Mutating a nanobody against a DUF4219 domain-containing protein

The target is a DUF4219 domain-containing protein from asterids.

Target sequence: MASNSDSQSSLIPIFDGDDYDYWKIKIRTVLRAEGLWNIVEKGFAEPEDEADLSEAELKKLESSRCQDARALSKLQMGVTKPIFTRISTASTAKEAWEILEGEFHGDEKVRSINLQSLKKDF

Starting nanobody, numbered sequentially: EVQLVESGGGLVQAGGSLRLSCAASGSTLSDMLMRWYRQAPGKQRELVASINSDGITNYVDSVKGRFTISRDNAENTLYLQMNSLKPEDTAVYYCWDLAIPTIPEEYWGQGTQVTVSS

Structure prediction before any mutation:
């Protein structure tokens, strides 16, 4: 597999609370380019107990955990510090994505209220 | 979003049999680890049976010899054959599939009610 990382284009688009729909498209494209969008969109099943997993299933589960950590890291790097505090409790990329979607995707009034709340926390 | 749909429950007399079915809405069931869970009123949800990708099955002690987990790839369905049913088997039964990711709070569907009368 060829490296898709380009040192000049490795910068992650930064969401600072403005233009969420614009940022959402860009970050989703970054995640797709790295094969990480599916784990953000669909998540993965985390079993309570691993005792009944086959060796192949354990390997797949570990791969999912790794992909999730990579995706979550990119979402965390893709937001400013005040927004990071909103997603810092998320344990998966899907959870982080859902928090951002719930807080910033919506009508103008809801988005404006959320932005005021974030500025207040500065 | 793919959801698991359980069916086949009902009211049955002690000693009777039921076969539960589980299918995925809008998708195929996987050949990876799948499980049946049950939750009786006022009790925690418990693992009942599992079947992994190698076809190896596991059962909670209270159902060994009475319940059989299986899957049929041609029918895209997971089954739980329940024989010699007892009143303590009364519960809502849920299926689970390792390959169908969900958030923990959205993990469980409505399940299928099994009621065993004495």
């Amino acid at each position: 597999m060829a490296s898709n990382s380009d040192s000049q284009s490795s910068l992650i688009p930064i969401f600072d609370g403005d233009d969420y729909d614009y940022w959402k498209i860009k970050i989703r494209t970054v995640l797709r380019a790295e094969g990480l969008w599916n784990i953000v969109e669909k998540g993965f099943a985390e079993p309570e107990d691993e005792a009944d997993l086959s060796e192949a299933e354990l390997k797949k589960l570990e791969s999912s955990r790794c992909q999730d950590a990579r995706a979550l890291s990119k979402l965390q790097m893709g937001v400013t510090k005040p927004i990071f505090t909103r997603i810092s409790t998320a344990s998966t990329a899907k959870e982080a994505w859902e928090i951002l979607e719930g807080e910033f995707h919506g009508d103008e009034k809801v988005r404006s209220i959320n932005l005021q709340s974030l500025k207040k926390d500065f | 979003e793919v959801q698991l749909v359980e069916s086949g429950g009902g009211l049955v007399q002690a000693g009777g049999s039921l076969r539960l079915s589980c299918a995925a809405s809008g998708s195929t069931l996987s050949d990876m680890l799948m499980r049946w869970y049950r939750q009786a009123p006022g009790k925690q949800r418990e693992l009942v049976a599992s079947i992994n990708s190698d076809g190896i099955t596991n059962y909670v002690d209270s159902v060994k010899g009475r319940f059989t987990i299986s899957r049929d790839n041609a029918e895209n369905t997971l089954y739980l054959q329940m024989n010699s049913l007892k009143p303590e088997d009364t519960a809502v039964y849920y299926c689970w599939d390792l390959a169908i990711p969900t958030i923990p709070e959205e993990y469980w569907g409505q399940g299928t009610q099994v009621t065993v009368s004495s």

All structures and binding outcomes here are computed predictions, with no affinity measurement behind them.

What happens when the starting binder takes D to N at position 31, A to N at position 99 and E to R at position 105? The design is inferior by the score, so the start remains the current lead. None of these residues, in CDR1 and CDR3, has a steady target contact beforehand, and the mutant has no reliable pose, so contacts do not explain the decline.

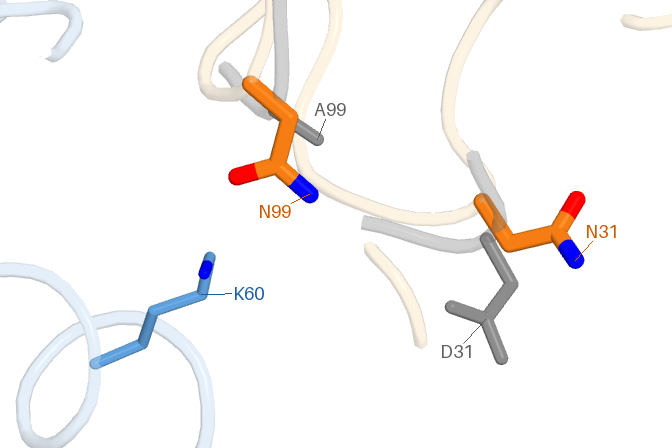
Binder mutations A to N at 99 and D to N at 31 near target K60, with old side chains gray, new ones orange and target residues blue. In every panel, a dashed line is a polar contact in that particular model; the text counts only contacts that most of the models share.

How does the binder fare with M to S at position 34 and I to V at position 103? Binding is predicted to weaken, and both are dropped. Binder I103 in CDR3 rests against target K94, while M34 in CDR1 makes no lasting contact. The mutant cannot be placed confidently. Losing methionine might disturb the nanobody's own core, but that is untested.

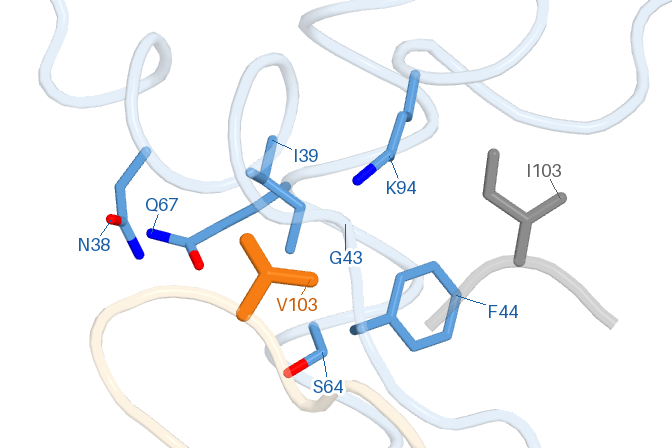
I to V at 103, laid onto the earlier pose, with target residues including N38, I39 and K94.

What follows from S to Q at position 53, D to E at position 97 and L to F at position 98? The modelled interface deteriorates, leaving the lead unchanged. Binder S53 in CDR2 hydrogen-bonds to target S54 and E57. In CDR3, D97 grazes target A45, and L98 lies against target A45, P47, L53 and E57. All three replacements are larger and might crowd the site, though no dependable pose shows this.

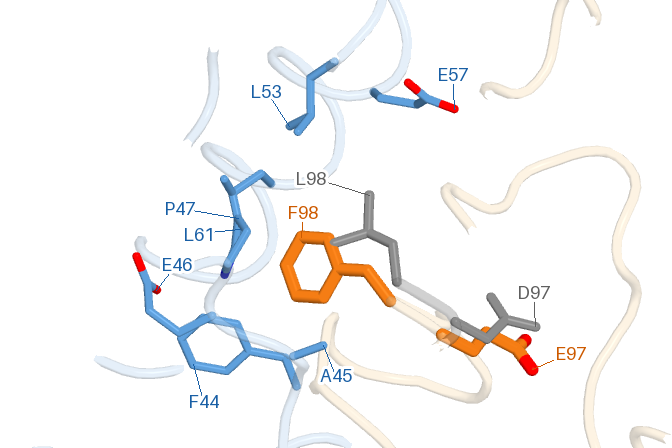
L to F at 98 and D to E at 97, laid onto the earlier pose, near target A45, P47, L53 and E57.

What about S to R at position 53, T to A at position 102 and I to V at position 103? These are predicted to impair binding and are discarded. Arginine replaces the binder's small hydrogen-bonding serine, while the CDR3 mutations trim residues that touch target F44 lightly and pack against target K94. With the resulting pose uncertain, no single mutation can be blamed.

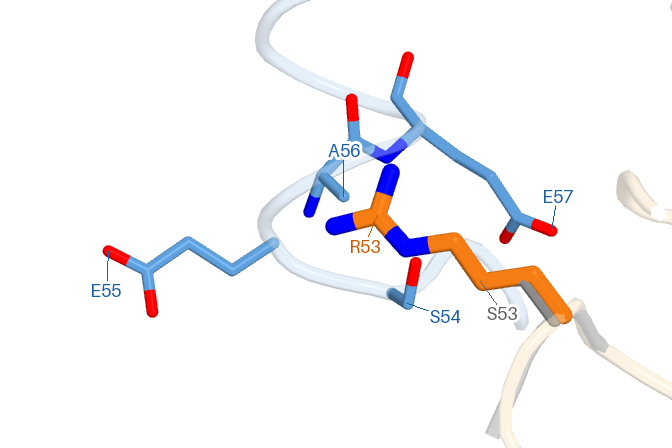
S to R at 53, laid onto the earlier pose, beside target S54 through E57.

What does P to G at position 101 do alone? It is predicted to strengthen binding, and this design becomes the current lead. The CDR3 proline lies against target K42, G43 and F44, whereas glycine keeps no steady contact. The pose shifts: binder I100 now packs against target E57 and K60, and binder P104 forms a backbone-to-backbone hydrogen bond with target A45. Binder L98 leaves target E57, and binder I103 leaves target K94. Glycine's flexibility probably lets the loop settle in a way that proline's rigid ring prevents.

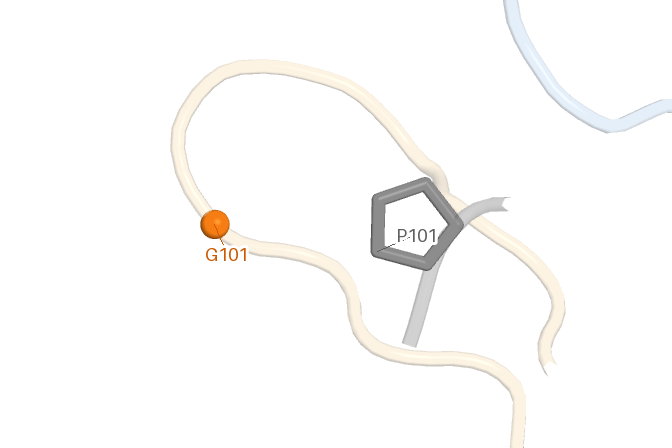
P to G at 101, with the old binder laid onto the new pose and no target residue close enough to draw.

How does the current lead respond to L to M at position 98 and I to F at position 100? The pair is predicted to destabilize the complex and is set aside. Binder L98 only brushes target A45 and L53, while I100 sits against target E57 and K60. Both replacements remain hydrophobic, and without a trustworthy pose the cause is unclear.

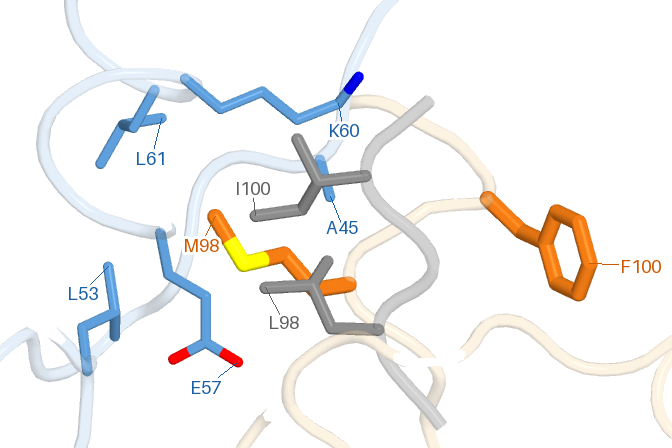
L to M at 98 and I to F at 100, near target A45, L53, E57 and K60.

What is the effect of E to K at position 106 on its own? The design is far inferior by the score, so the lead stands. Binder E106 in CDR3 packs against target A45, and the lysine variant yields no credible pose. Charge reversal is costly in this version of the loop, for reasons that contact does not reveal.

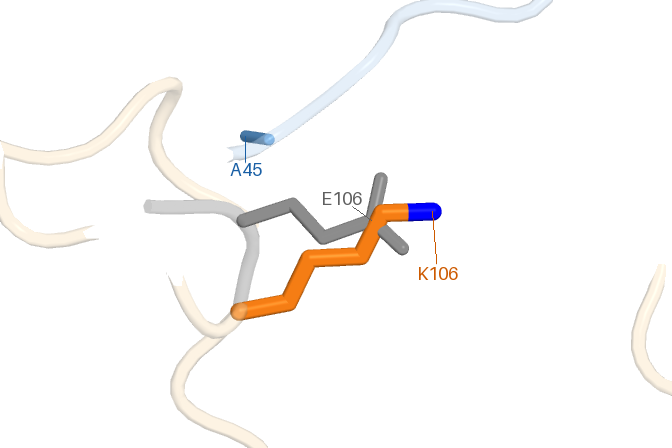
E to K at 106, beside target A45.

What comes of S to H at position 50 with L to Y at position 98? The modelled interface deteriorates sharply, and neither is kept. Binder S50 in CDR2 hydrogen-bonds to target D52 and sits snugly against it, while L98 skims target A45 and L53. Rings may be too bulky at one or both positions, although the mutant's placement is too uncertain to tell.

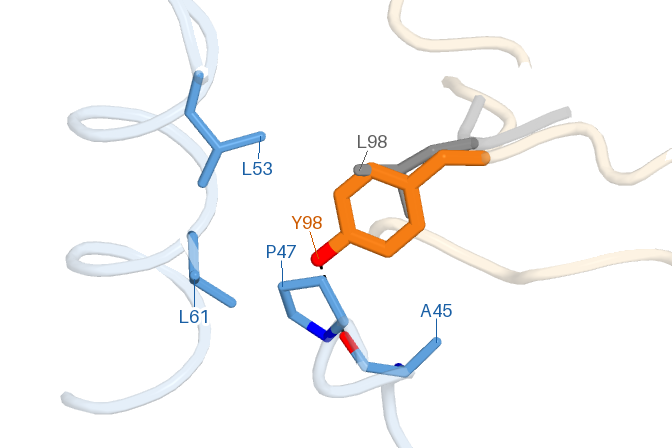
L to Y at 98, near target A45, P47, L53 and L61.

Where do D to E at position 54, I to T at position 100 and P to I at position 104 take the design? Predicted binding is essentially unchanged, and the lead stays. Binder E54 in CDR2 lies more firmly against target S54. Binder I104 keeps proline's backbone bond to target A45, trades packing on F44 for A45, K60 and L61, and adds a backbone hydrogen bond to S64. Binder T102 also bonds to target Q67. However, the smaller T100 loses target E57 while keeping K60, so gains and losses may cancel.

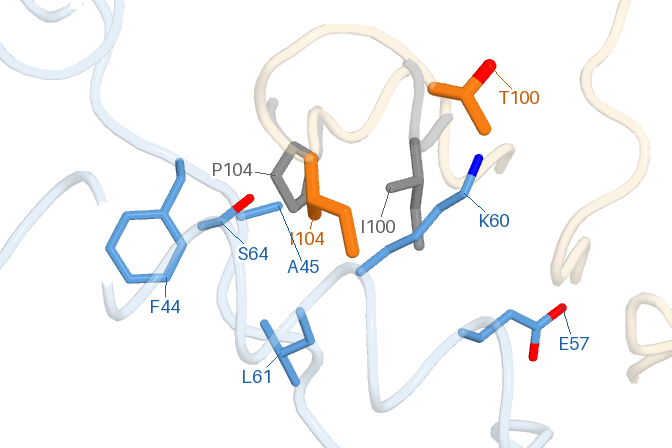
P to I at 104 and I to T at 100, with target F44, A45, E57, K60, L61 and S64.

What results from I to F at position 100 and E to Q at position 105? The modelled interface improves, and both enter the current lead. Binder F100 covers target E57 and K60 as isoleucine does, its ring suiting the hydrocarbon stretches of those side chains. Binder E105 only grazes target A45, but Q105 hydrogen-bonds to the backbone of target G43, plausibly because an amide can donate hydrogen where a carboxylate cannot. Binder L98 gains target P47, while binder M32 loses target E57 and K60, and binder L33 loses its backbone bond to E57. The credit cannot be divided between the mutations.

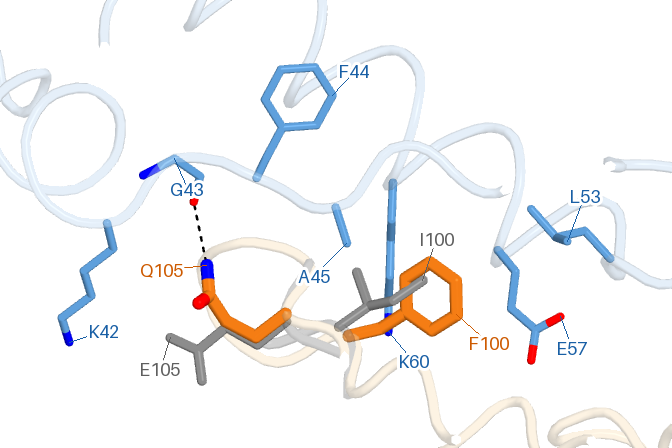
I to F at 100 and E to Q at 105, with target residues including G43, A45, E57 and K60.

What happens with A to D at position 99, T to S at position 102 and I to V at position 103? Together they are predicted to stabilize the complex, and all three are carried forward. Binder position 99 has no steady contact either way. Binder S102 hydrogen-bonds to target N38, which threonine does not, and V103 adds target K42 to isoleucine's packing on N38 and I39. Binder P104 loses target L61. The smaller side chains may seat the loop better, but since V103 also appears in two inferior designs, any benefit seems to depend on context.

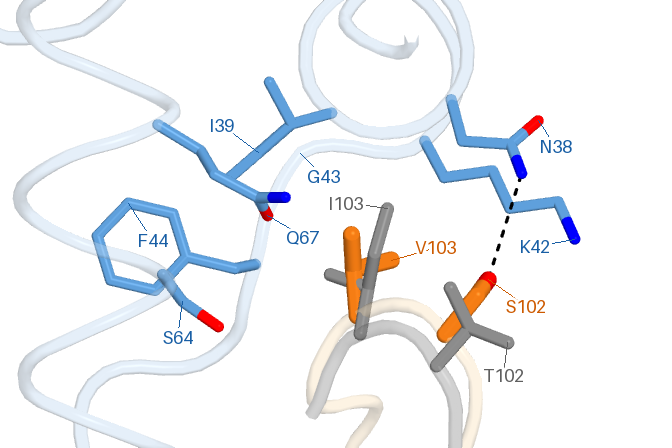
I to V at 103 and T to S at 102, with target residues including N38, I39 and K42.

How do L to T at position 33, L to F at position 98 and E to D at position 106 compare with this lead? They are predicted to weaken binding greatly and are dropped. Binder T33 in CDR1 keeps target L53, loses D52 and hydrogen-bonds to E57, while binder S53 loses its own bonds to E57. Threonine may be displacing a better partner. Binder F98 adds target A45 to P47, and D106 stays against A45. Binder F100 and V103 gain some packing, but S102 releases target N38. New contacts evidently do not guarantee a better design.

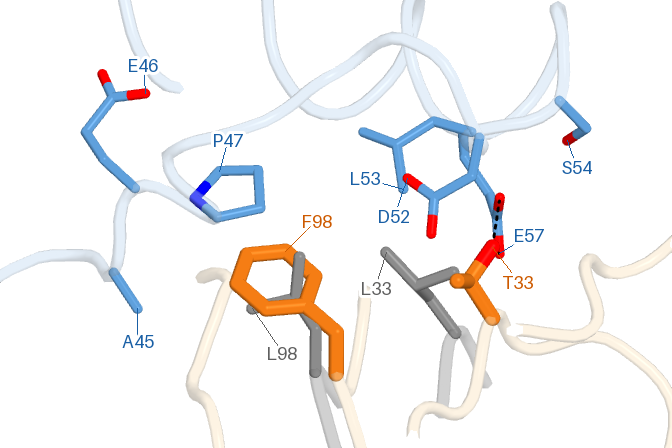
L to T at 33 and L to F at 98, with target residues including A45, P47, D52, L53 and E57.

What does L to M at position 98 do by itself? The design is about level by the score, so leucine stays. Binder M98 reaches target A45 as well as P47, binder F100 gains target L53, and binder V103 exchanges target K42 for F44. Binder S102 loses its bond to target N38. This looks like an even trade between similar flexible hydrophobic residues.

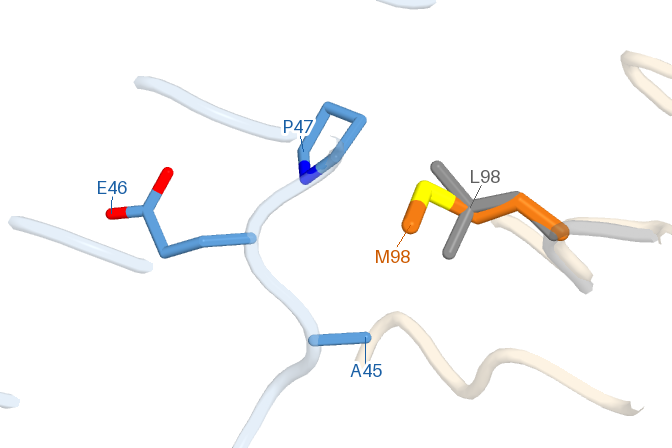
L to M at 98, beside target A45, E46 and P47.

What follows from L to I at position 33, D to A at position 54 and F to S at position 100? Binding is predicted to weaken, and the lead holds. Binder I33 retains target D52 and L53 and adds E57, while A54 grazes target S54 just as aspartate does. Binder S100, however, loses target E57 and hardly reaches K60. Binder L98 also loses target P47, and V103 loses target N38 and K42. Removing the ring is the likeliest cause, though it is not isolated.

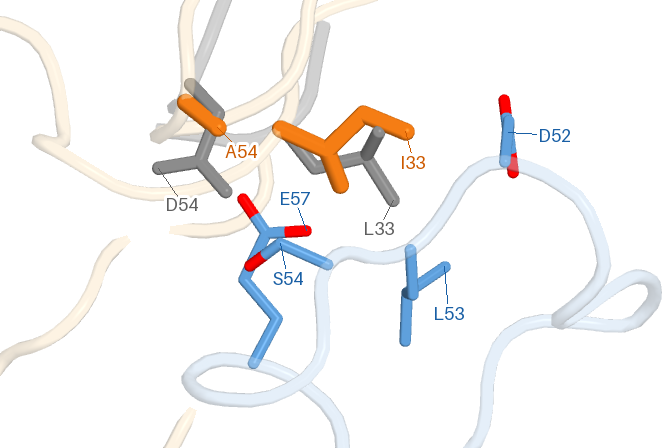
L to I at 33 and D to A at 54, with target D52, L53, S54 and E57.

What about D to G at position 54, V to I at position 103 and E to Y at position 106? The design is much inferior by the score and is discarded. Binder G54 loses a faint touch on target S54, I103 swaps target K42 for F44, and Y106 remains against target A45. Binder W96 loses target P47, and S102 loses target N38. These modest changes do not clearly account for so large a decline.

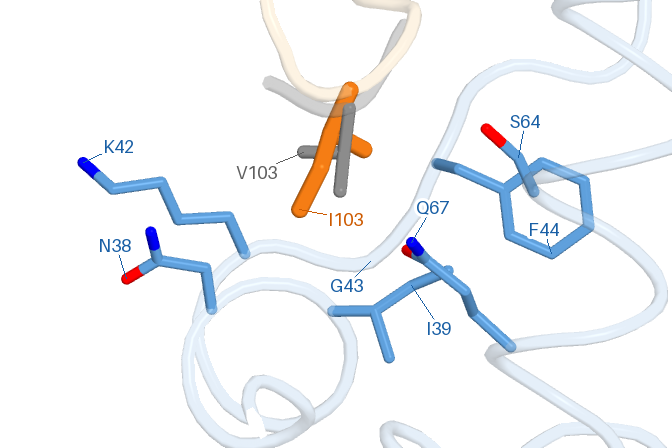
V to I at 103, with target residues including N38, I39, K42 and F44.

What is the effect of D to N at position 54 alone? Predicted binding hardly moves, and aspartate is retained. Either binder residue only brushes target S54, which suggests that this position's charge matters little.

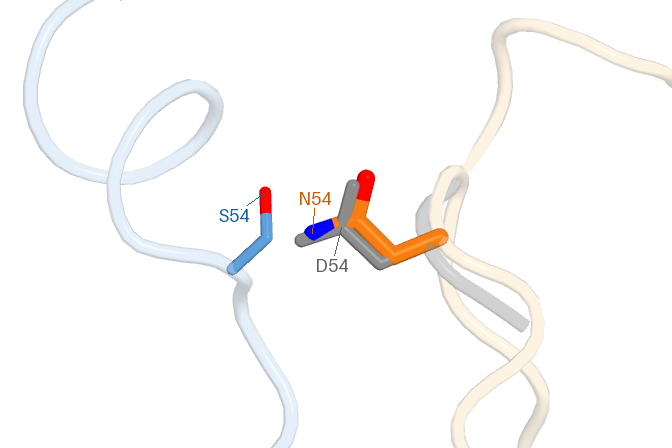
D to N at 54, beside target S54.

How does the lead respond to D to N at position 31, L to M at position 98 and E to K at position 106? The combination is predicted to improve binding and becomes the current lead. Binder position 31 still has no steady contact, and M98 spans target A45 and P47. Binder K106 keeps target A45, hydrogen-bonds to the backbone of E46 and forms a salt bridge with E48. Binder F100 gains target L53, and the backbones of G101 and S102 bond to target K60 as S102 releases N38. Because M98 alone is neutral, lysine beside this acidic target loop is a plausible contributor. Yet K106 alone is strongly unfavorable in an earlier lead, so it probably needs the remodelled CDR3 or its companion mutations.

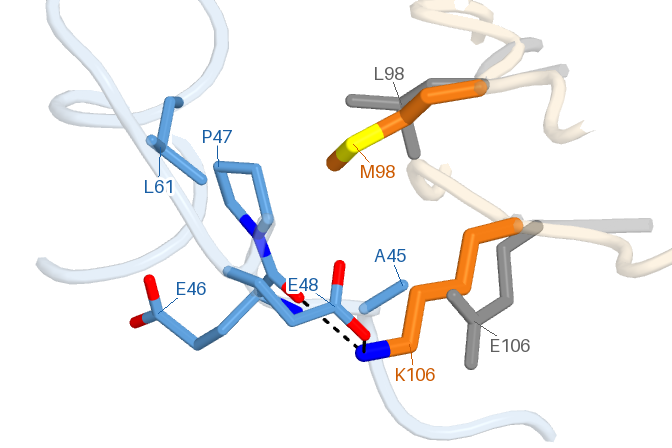
L to M at 98 and E to K at 106, with target A45, E46, P47, E48 and L61.

What comes of R to K at position 35, S to F at position 53 and Q to M at position 105? They are predicted to destabilize the complex severely, and the lead is unchanged. Binder R35 in CDR1 forms salt bridges with target D49 and D52 and bonds to the D49 backbone. Binder S53 bonds to target E57, and Q105 to the backbone of target G43. Lysine lacks arginine's broad hydrogen-bonding group, and phenylalanine and methionine lack polar tips. No convincing pose remains, so their shares of the loss are unknown.

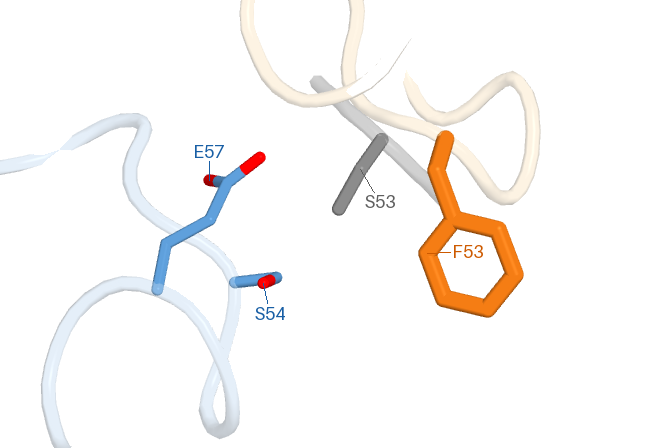
S to F at 53, laid onto the earlier pose, beside target S54 and E57.

The best design overall is therefore the current lead, which carries N31, M98, D99, F100, G101, S102, V103, Q105 and K106. It is far superior to the start by the score, and its interface is modelled with confidence.

Final sequence: EVQLVESGGGLVQAGGSLRLSCAASGSTLSNMLMRWYRQAPGKQRELVASINSDGITNYVDSVKGRFTISRDNAENTLYLQMNSLKPEDTAVYYCWDMDFGSVPQKYWGQGTQVTVSS

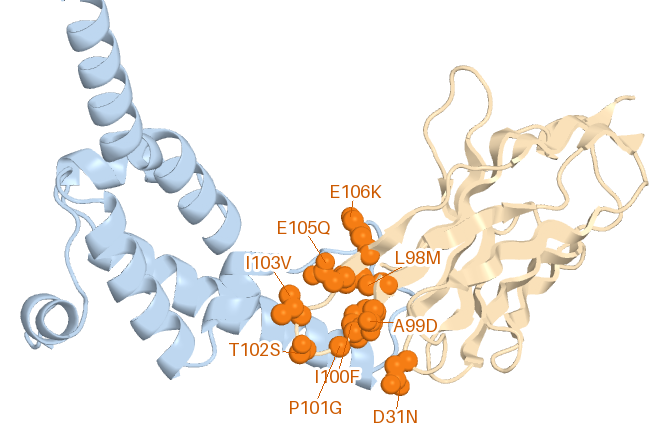
The final complex, with the target pale blue, the binder pale orange and side chains that differ from the start as orange spheres.

The predictions favor a binder that meets the target's acidic residues with positive charges and hydrogen-bond donors. Binder R35, Y37, S50 and N52 engage target D49 and D52, binder S53 bonds to target E57, and binder K106 pairs with target E48. Hydrophobic side chains supply the packing: binder L33 against target D52 and L53, W96 and a leucine or methionine at 98 around target P47, F100 across target L53, E57 and K60, and V103 against target N38, I39 and F44. In CDR3, the predictions also favor a flexible glycine at 101, a small residue at 102 and an amide at 105, with backbone bonds to target K60 from binder 101 and 102, and to target A45 from binder 104.

They disfavor the original proline at 101. Larger residues at binder 50 or 53, aromatic rings at 98, serine at 100 and lysine at 35 are also worth avoiding, although each appears only alongside other mutations. Binder position 54 seems to offer little, and mutations at 100, 103 and 106 are best judged together with the rest of the loop.